The target was a bacterial DUF4258 domain-containing protein.

Target sequence: MIGRDEDVVDVLQFPDEVRRSRKDINVFLFYRLERPGRWICVAAKRPNGQGFLLTAYPTDSIKQGELIWMK

Starting nanobody, numbered sequentially: QVQLVESGGGSVQAGGSLRLSCAASGSISSFDFMGWYRQAPGKQRELVAAIHSFGVTVYADFVKGRFTISRDNAKNTVYLQMNSLKPEDTAVYYCKATRYDPSSPDGYETYWGQGTQVTVSS

Folding the sequences together gives this model.
Amino acid sequence: MIGRDEDVVDVLQFPDEVRRSRKDINVFLFYRLERPGRWICVAAKRPNGQGFLLTAYPTDSIKQGELIWMK
Amino acid sequence: QVQLVESGGGSVQAGGSLRLSCAASGSISSFDFMGWYRQAPGKQRELVAAIHSFGVTVYADFVKGRFTISRDNAKNTVYLQMNSLKPEDTAVYYCKATRYDPSSPDGYETYWGQGTQVTVSS
């Protein structure tokens, strides 16, 4: 579980990669490398042109989504 | 050097509305993340709303649908429409903007405005 809103905002603000979900074209995945082998992913959805946070979680891999931007 | 200039603050009665604007005085098209933060006396600065260049928006839980953030790229301006204002919304509101810059030590440059006062009377 991501503990703080500040951590979520940090990922949105300073992503290392941004991907688009293959399952829902309105969902974006923001990835930030916290340390080797540990990423934080923030998923956000953009219904009707506005997005909102869906979930945030740590992960050891980036295997979801189509890459649309990277650092 | 980019400067962020807030406007639209002021005093309003509870239930009223205000529209805050944050205009960049330099080139703004490269900002990836823009947002509004607020700070009331004796409290920590907190996120109110933010918008990413991919169109993703985030709102703090206390907003509860009362505020809407939007971005006008042609005017290099971010807006915060605040409706149904409450006395607890009284604070200094700050604009923040961040962009990726590989020449920067952290890879990002962050800018803050000087703030605009919002006062909501009961």

Every structure and binding outcome here was computed, with no experimental measurement behind it.

Round 1 tried F33→M in the binder's CDR1, where the phenylalanine lay against the target's helical residues V9, L12 and Q13. With methionine in place, the binder was predicted to underperform the starting design, which remained the incumbent. No reliable pose emerged; perhaps a flexible chain could not replace the broad ring.

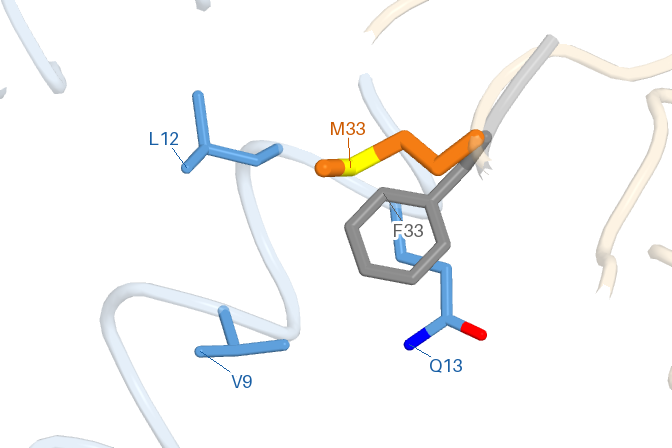
F33→M laid onto the earlier pose, with the old side chain gray, the new one orange and target V9, L12 and Q13 blue. In every panel, a dashed line is a polar contact in that particular model; the discussion ignores those that don't recur across predictions.

Round 2 tried F33→L/Y108→F. Besides the helix contact, this altered a CDR3 tyrosine that touched target F14 and hydrogen-bonded to the P15 backbone. The pair was predicted to weaken binding. The variant could not be placed confidently, and losing either the F33 ring or the Y108 hydroxyl may have mattered.

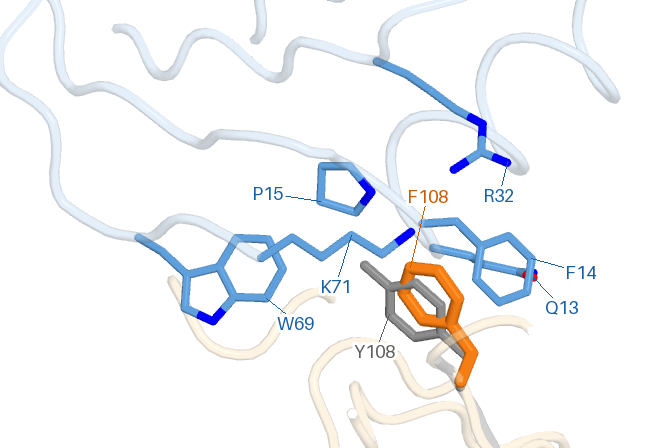
Y108→F with target residues including F14, P15 and K71.

Round 3 tried D106→W, at a CDR3 aspartate that grazed target K71. According to the model, this likely had no effect on binding, and the incumbent stayed. The tryptophan found no lasting partner, so its bulk apparently went unused. Binder F54 lost its backbone hydrogen bond to target R46.

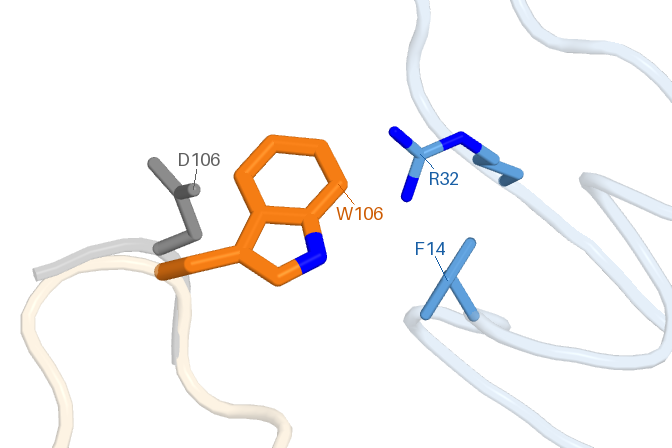
D106→W with target F14 and R32.

Round 4 tried F33→I, replacing the ring over target V9, L12 and Q13. In predicted binding, this made the binder far inferior to the incumbent. There was no dependable pose, but hydrophobicity alone seemed insufficient here.

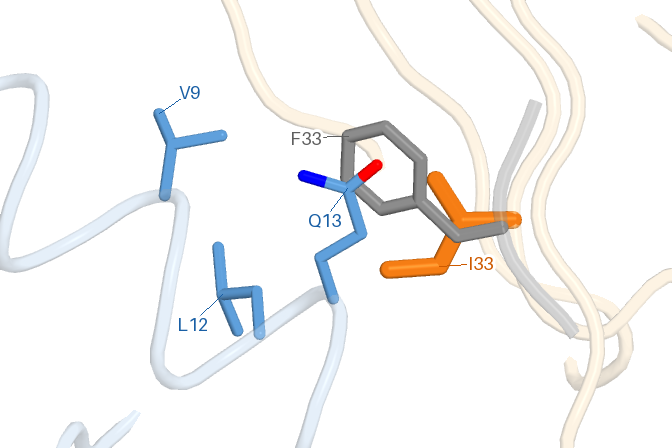
F33→I laid onto the earlier pose, with target V9, L12 and Q13.

Round 5 tried Y59→S in CDR2, where the tyrosine only brushed target Q50. With serine in place, the binder was predicted to outperform the incumbent, and the substitution was carried forward. S59 made no persistent contact, and binder F54 lost its backbone bond to target R46, so the contacts did not explain the gain.

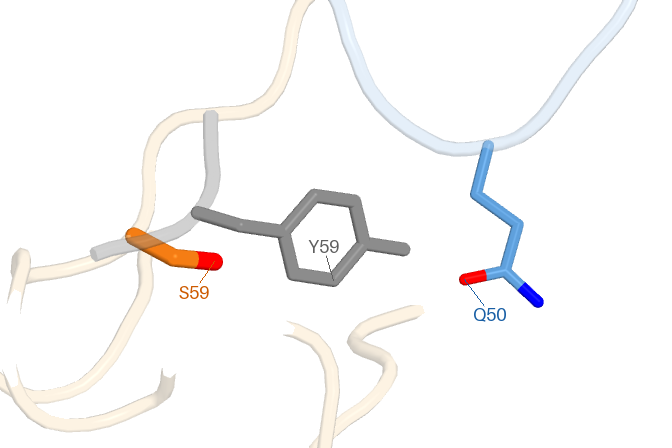
Y59→S with target Q50.

Round 6 tried V56→I/V58→I in CDR2. V56 had rested on target F28, F30 and A44, and V58 on target L12 and L54. The pair was computed to weaken binding and was dropped. I56 added target G51, I58 traded target L54 for V8, and binder F54 regained its bond to target R46. The extra methyl groups may have fitted this pose awkwardly.

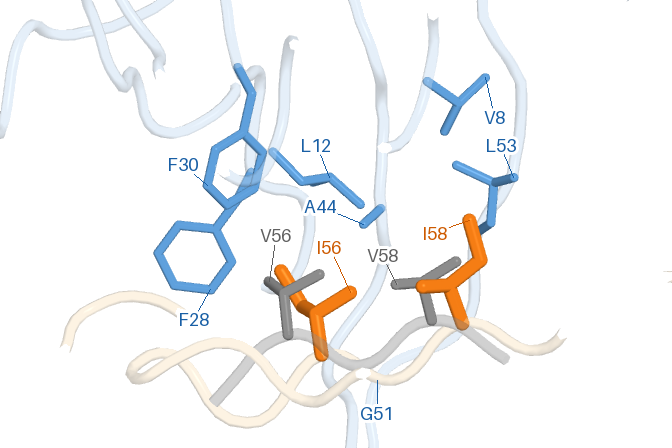
V56→I/V58→I with target residues including V8, L12, F30 and G51.

Round 7 tried F33→I/Y108→S, removing the rings that met the target helix and its F14–P15 loop. By the model's account, this likely diminished binding greatly. No trustworthy pose resulted. Since F33→I had been very damaging alone, the serine's share was unclear.

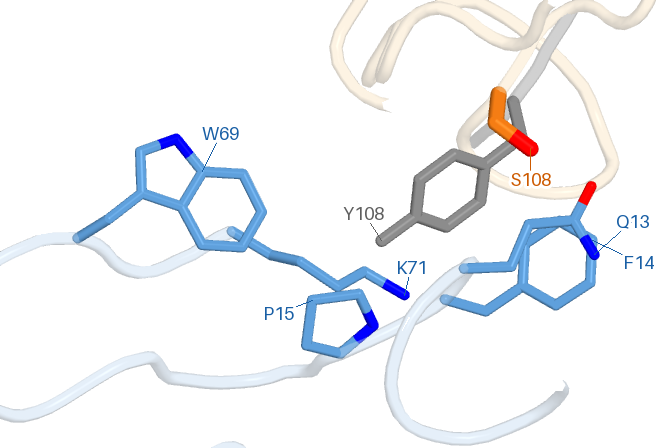
Y108→S laid onto the earlier pose, with target residues including F14 and P15.

Round 8 tried V56→I alone, at the valine against target F28, F30 and A44. In modelled binding, the variant was inferior to the incumbent. I56 exchanged target F28 for G51, and the bond from binder F54 to target R46 returned. That bond was evidently no guarantee of improvement, and I56 might have accounted for the loss in round 6.

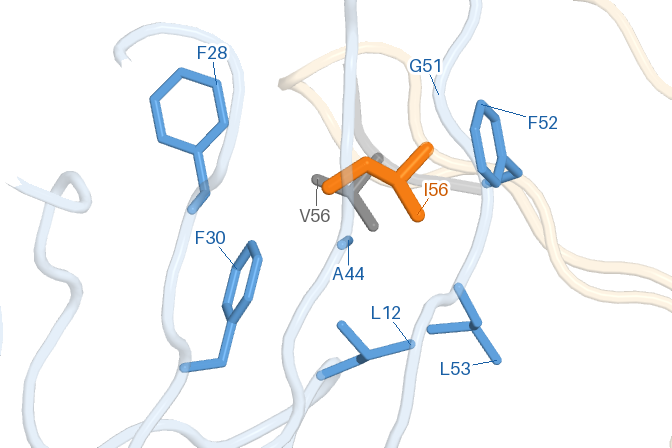
V56→I with target residues including F28, F30, A44 and G51.

Round 9 tried F33→V/F54→I. F33 had covered the target helix, while F54 in CDR2 lay among target V18, F28, F30 and I68. With both substitutions, the binder was expected to underperform the incumbent. The pose shifted: V33 kept only target Q13, and I54 met target V18, I68 and W69. Despite new contacts elsewhere, binder K96 and T98 lost their hydrogen bonds to target Q13. One or both rings probably helped set the binder's orientation.

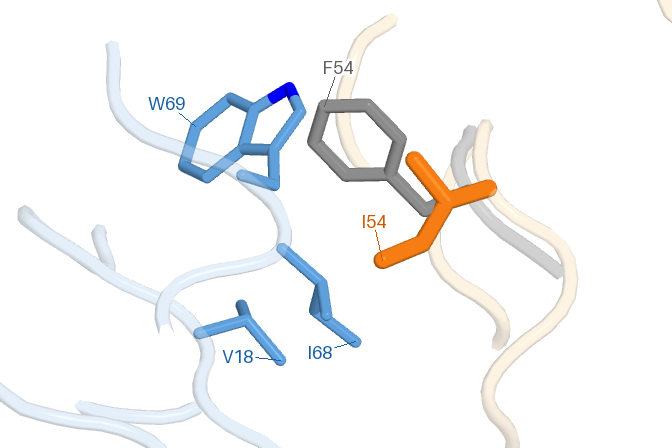
F54→I with target V18, I68 and W69, the old binder laid onto the new pose.

Round 10 tried F33→H/H52→E, changing the helix contact and a CDR2 histidine that leaned on target F30. The pair was predicted to weaken binding sharply. The pose was uncertain, but a polar ring and a carboxylate would plausibly be costly to bury against these largely nonpolar surfaces.

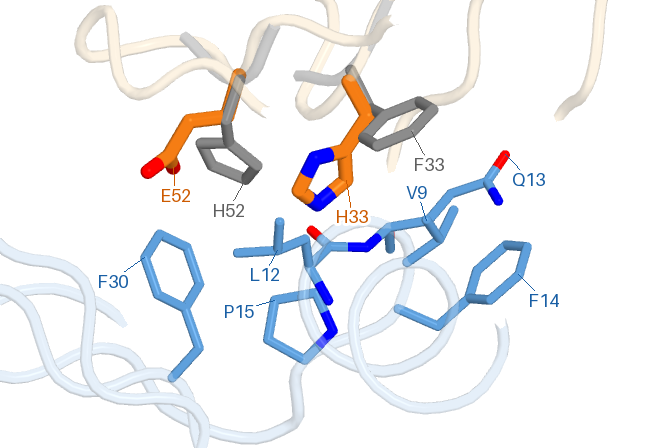
F33→H/H52→E laid onto the earlier pose, with target residues including V9, L12, Q13 and F30.

Round 11 tried Y100→R/Y108→L in CDR3. Y100 had lain against target W69 and K71, and Y108 against the target's F14–P15 loop. The model indicated that this likely diminished binding severely, and offered no reliable pose. Arginine may have been repelled by target K71, and leucine's side chain could not hydrogen-bond, but the two effects were not separated.

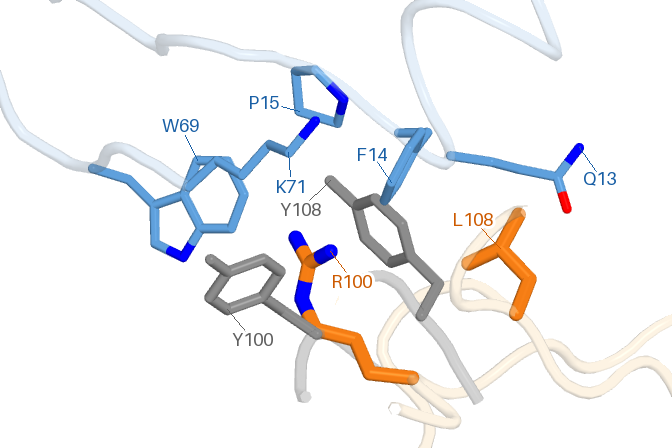
Y100→R/Y108→L with target Q13, F14, P15, W69 and K71.

Round 12 tried D32→H/V56→I. D32 in CDR1 had no stable contact, and V56 touched target F28, F30 and A44. In predicted binding, the pair made the binder far superior, and it became the incumbent. H32 packed against target Q13 and hydrogen-bonded to its backbone, while I56 nestled among target L12, F30, A44, G51, F52 and L53. Binder F54 left target V18 and I68 for R46 and formed a backbone-to-backbone hydrogen bond with target G51. Because V56→I alone had hurt, H32 probably settled the binder into a position that suited isoleucine, although D32→H was never tried alone.

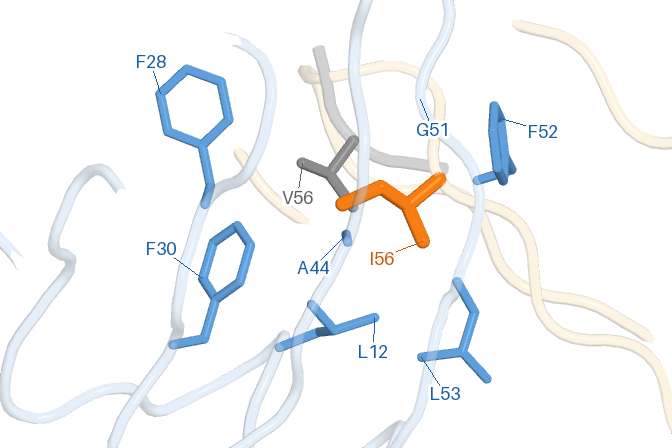
V56→I with target residues including L12, F30, A44, F52 and L53.

Round 13 tried V58→G, at a valine that now rested on target D5 and V9. With glycine in place, the binder was predicted to fall far below the incumbent. G58 only skimmed target G51 and F52, and the pose moved. Binder H32 lost its packing against target Q13, and binder F54 its bond to target G51. The valine had presumably braced CDR2 against the helix.

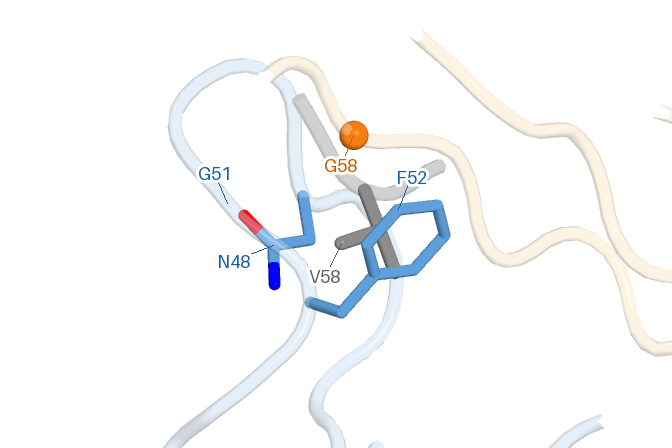
V58→G with target N48, G51 and F52, the old binder laid onto the new pose.

Round 14 tried I28→V, at a CDR1 residue with no sustained target contact. It was predicted to leave binding essentially unchanged and was not kept. Valine found no partner either, so the lost methyl group probably mattered little.

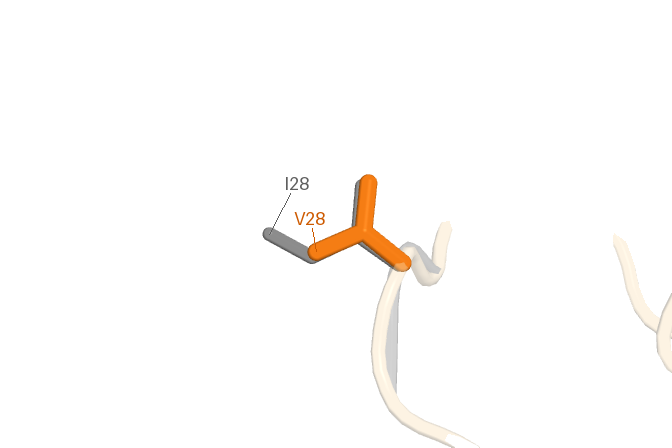
I28→V, with no target residue close enough to draw.

Round 15 tried S59→Y, reverting a serine that now grazed target D5. According to the model, this likely had no effect on binding, and serine stayed. Tyrosine touched D5 just as lightly, suggesting that the benefit in round 5 depended on the earlier design.

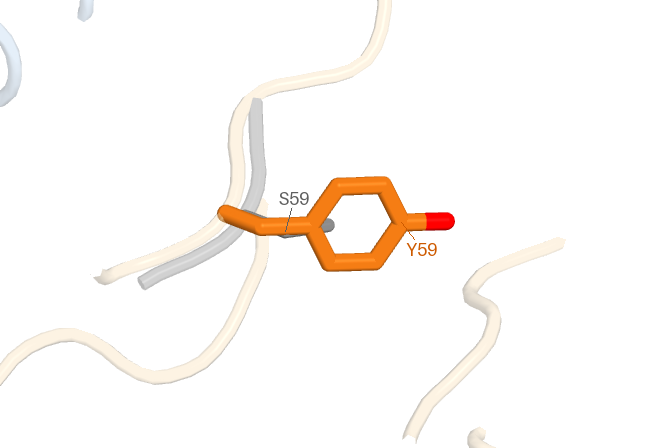
S59→Y, with no target residue within drawing range.

Round 16 tried S59→Y/S104→G, changing the serine near target D5 and a CDR3 serine without a lasting contact. In computed binding, the variant was on par with the incumbent, which was retained. Y59 brushed target D5 and G104 stayed unengaged, so both seemed peripheral. Binder Y108 picked up target W69 without apparent benefit.

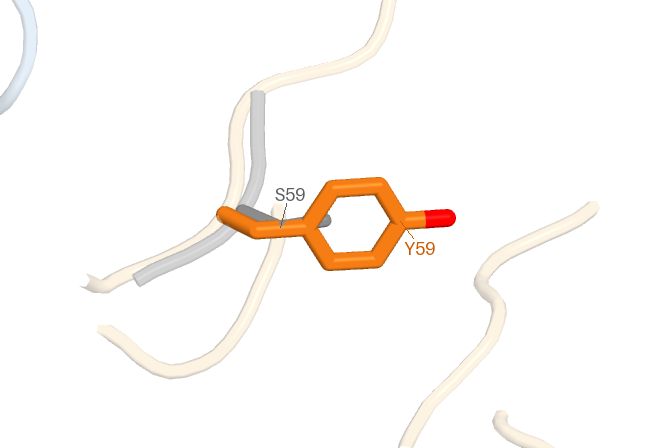
S59→Y, with no target residue near enough to show.

Round 17 tried H52→L/G55→S in CDR2. H52 had contacted target L12 and F30, while G55 lightly touched target Q50 and G51. With these in place, the binder was predicted to underperform the incumbent by a wide margin. In a shifted pose, L52 kept only target L12, and S55 skimmed target R46, G49 and G51. Binder F54 lost target F30 and its bond to G51, and binder H32 no longer packed against target Q13. Losing the histidine ring, the glycine's backbone freedom, or both may have unseated the loop.

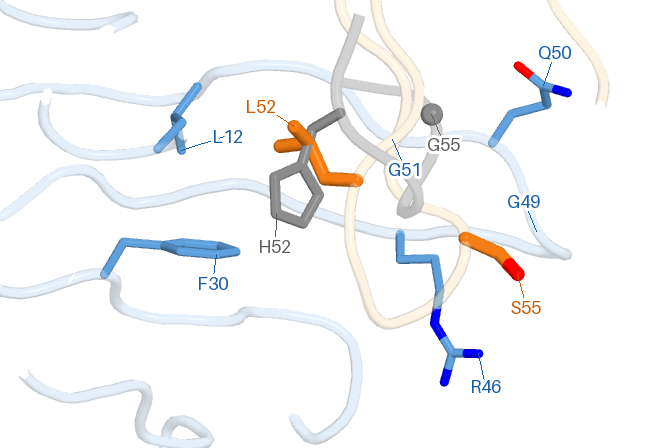
H52→L/G55→S with target residues including L12, F30, R46 and G51.

The best design was that of round 12, carrying D32→H/V56→I/Y59→S. It was predicted to bind far better than the starting nanobody, and its interface was modelled with moderate confidence.

Final sequence: QVQLVESGGGSVQAGGSLRLSCAASGSISSFHFMGWYRQAPGKQRELVAAIHSFGITVSADFVKGRFTISRDNAKNTVYLQMNSLKPEDTAVYYCKATRYDPSSPDGYETYWGQGTQVTVSS

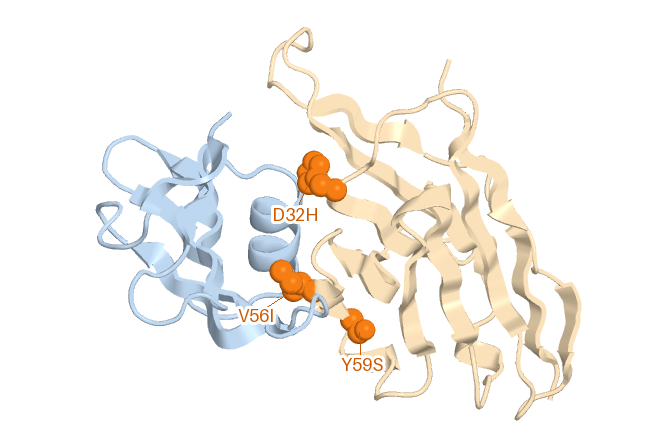
The final complex, with the target pale blue, the binder pale orange and the side chains changed from the start as orange spheres.

The predictions favored a binder that covered the target helix with F33, braced it with V58, and hydrogen-bonded to target Q13 through H32, K96 and T98, though the last two were never varied. Against the target's nonpolar strands around F30, they favored the binder's H52 and F54 rings, a flexible G55 and a branched hydrophobic residue at 56, with isoleucine succeeding only alongside H32. Binder Y100 and Y108 supplied aromatic surface for target W69, K71 and F14, plus a hydrogen bond to the target's P15 backbone. The evidence for binder positions 52, 54, 55, 100 and 108 came only from paired substitutions.

The predictions argued against replacing the interface rings with aliphatic or charged side chains, and against stripping binder position 58 to glycine. The substitutions tried at binder positions 28, 104 and 106 offered little, and serine or tyrosine served about equally at 59 once H32 and I56 were present.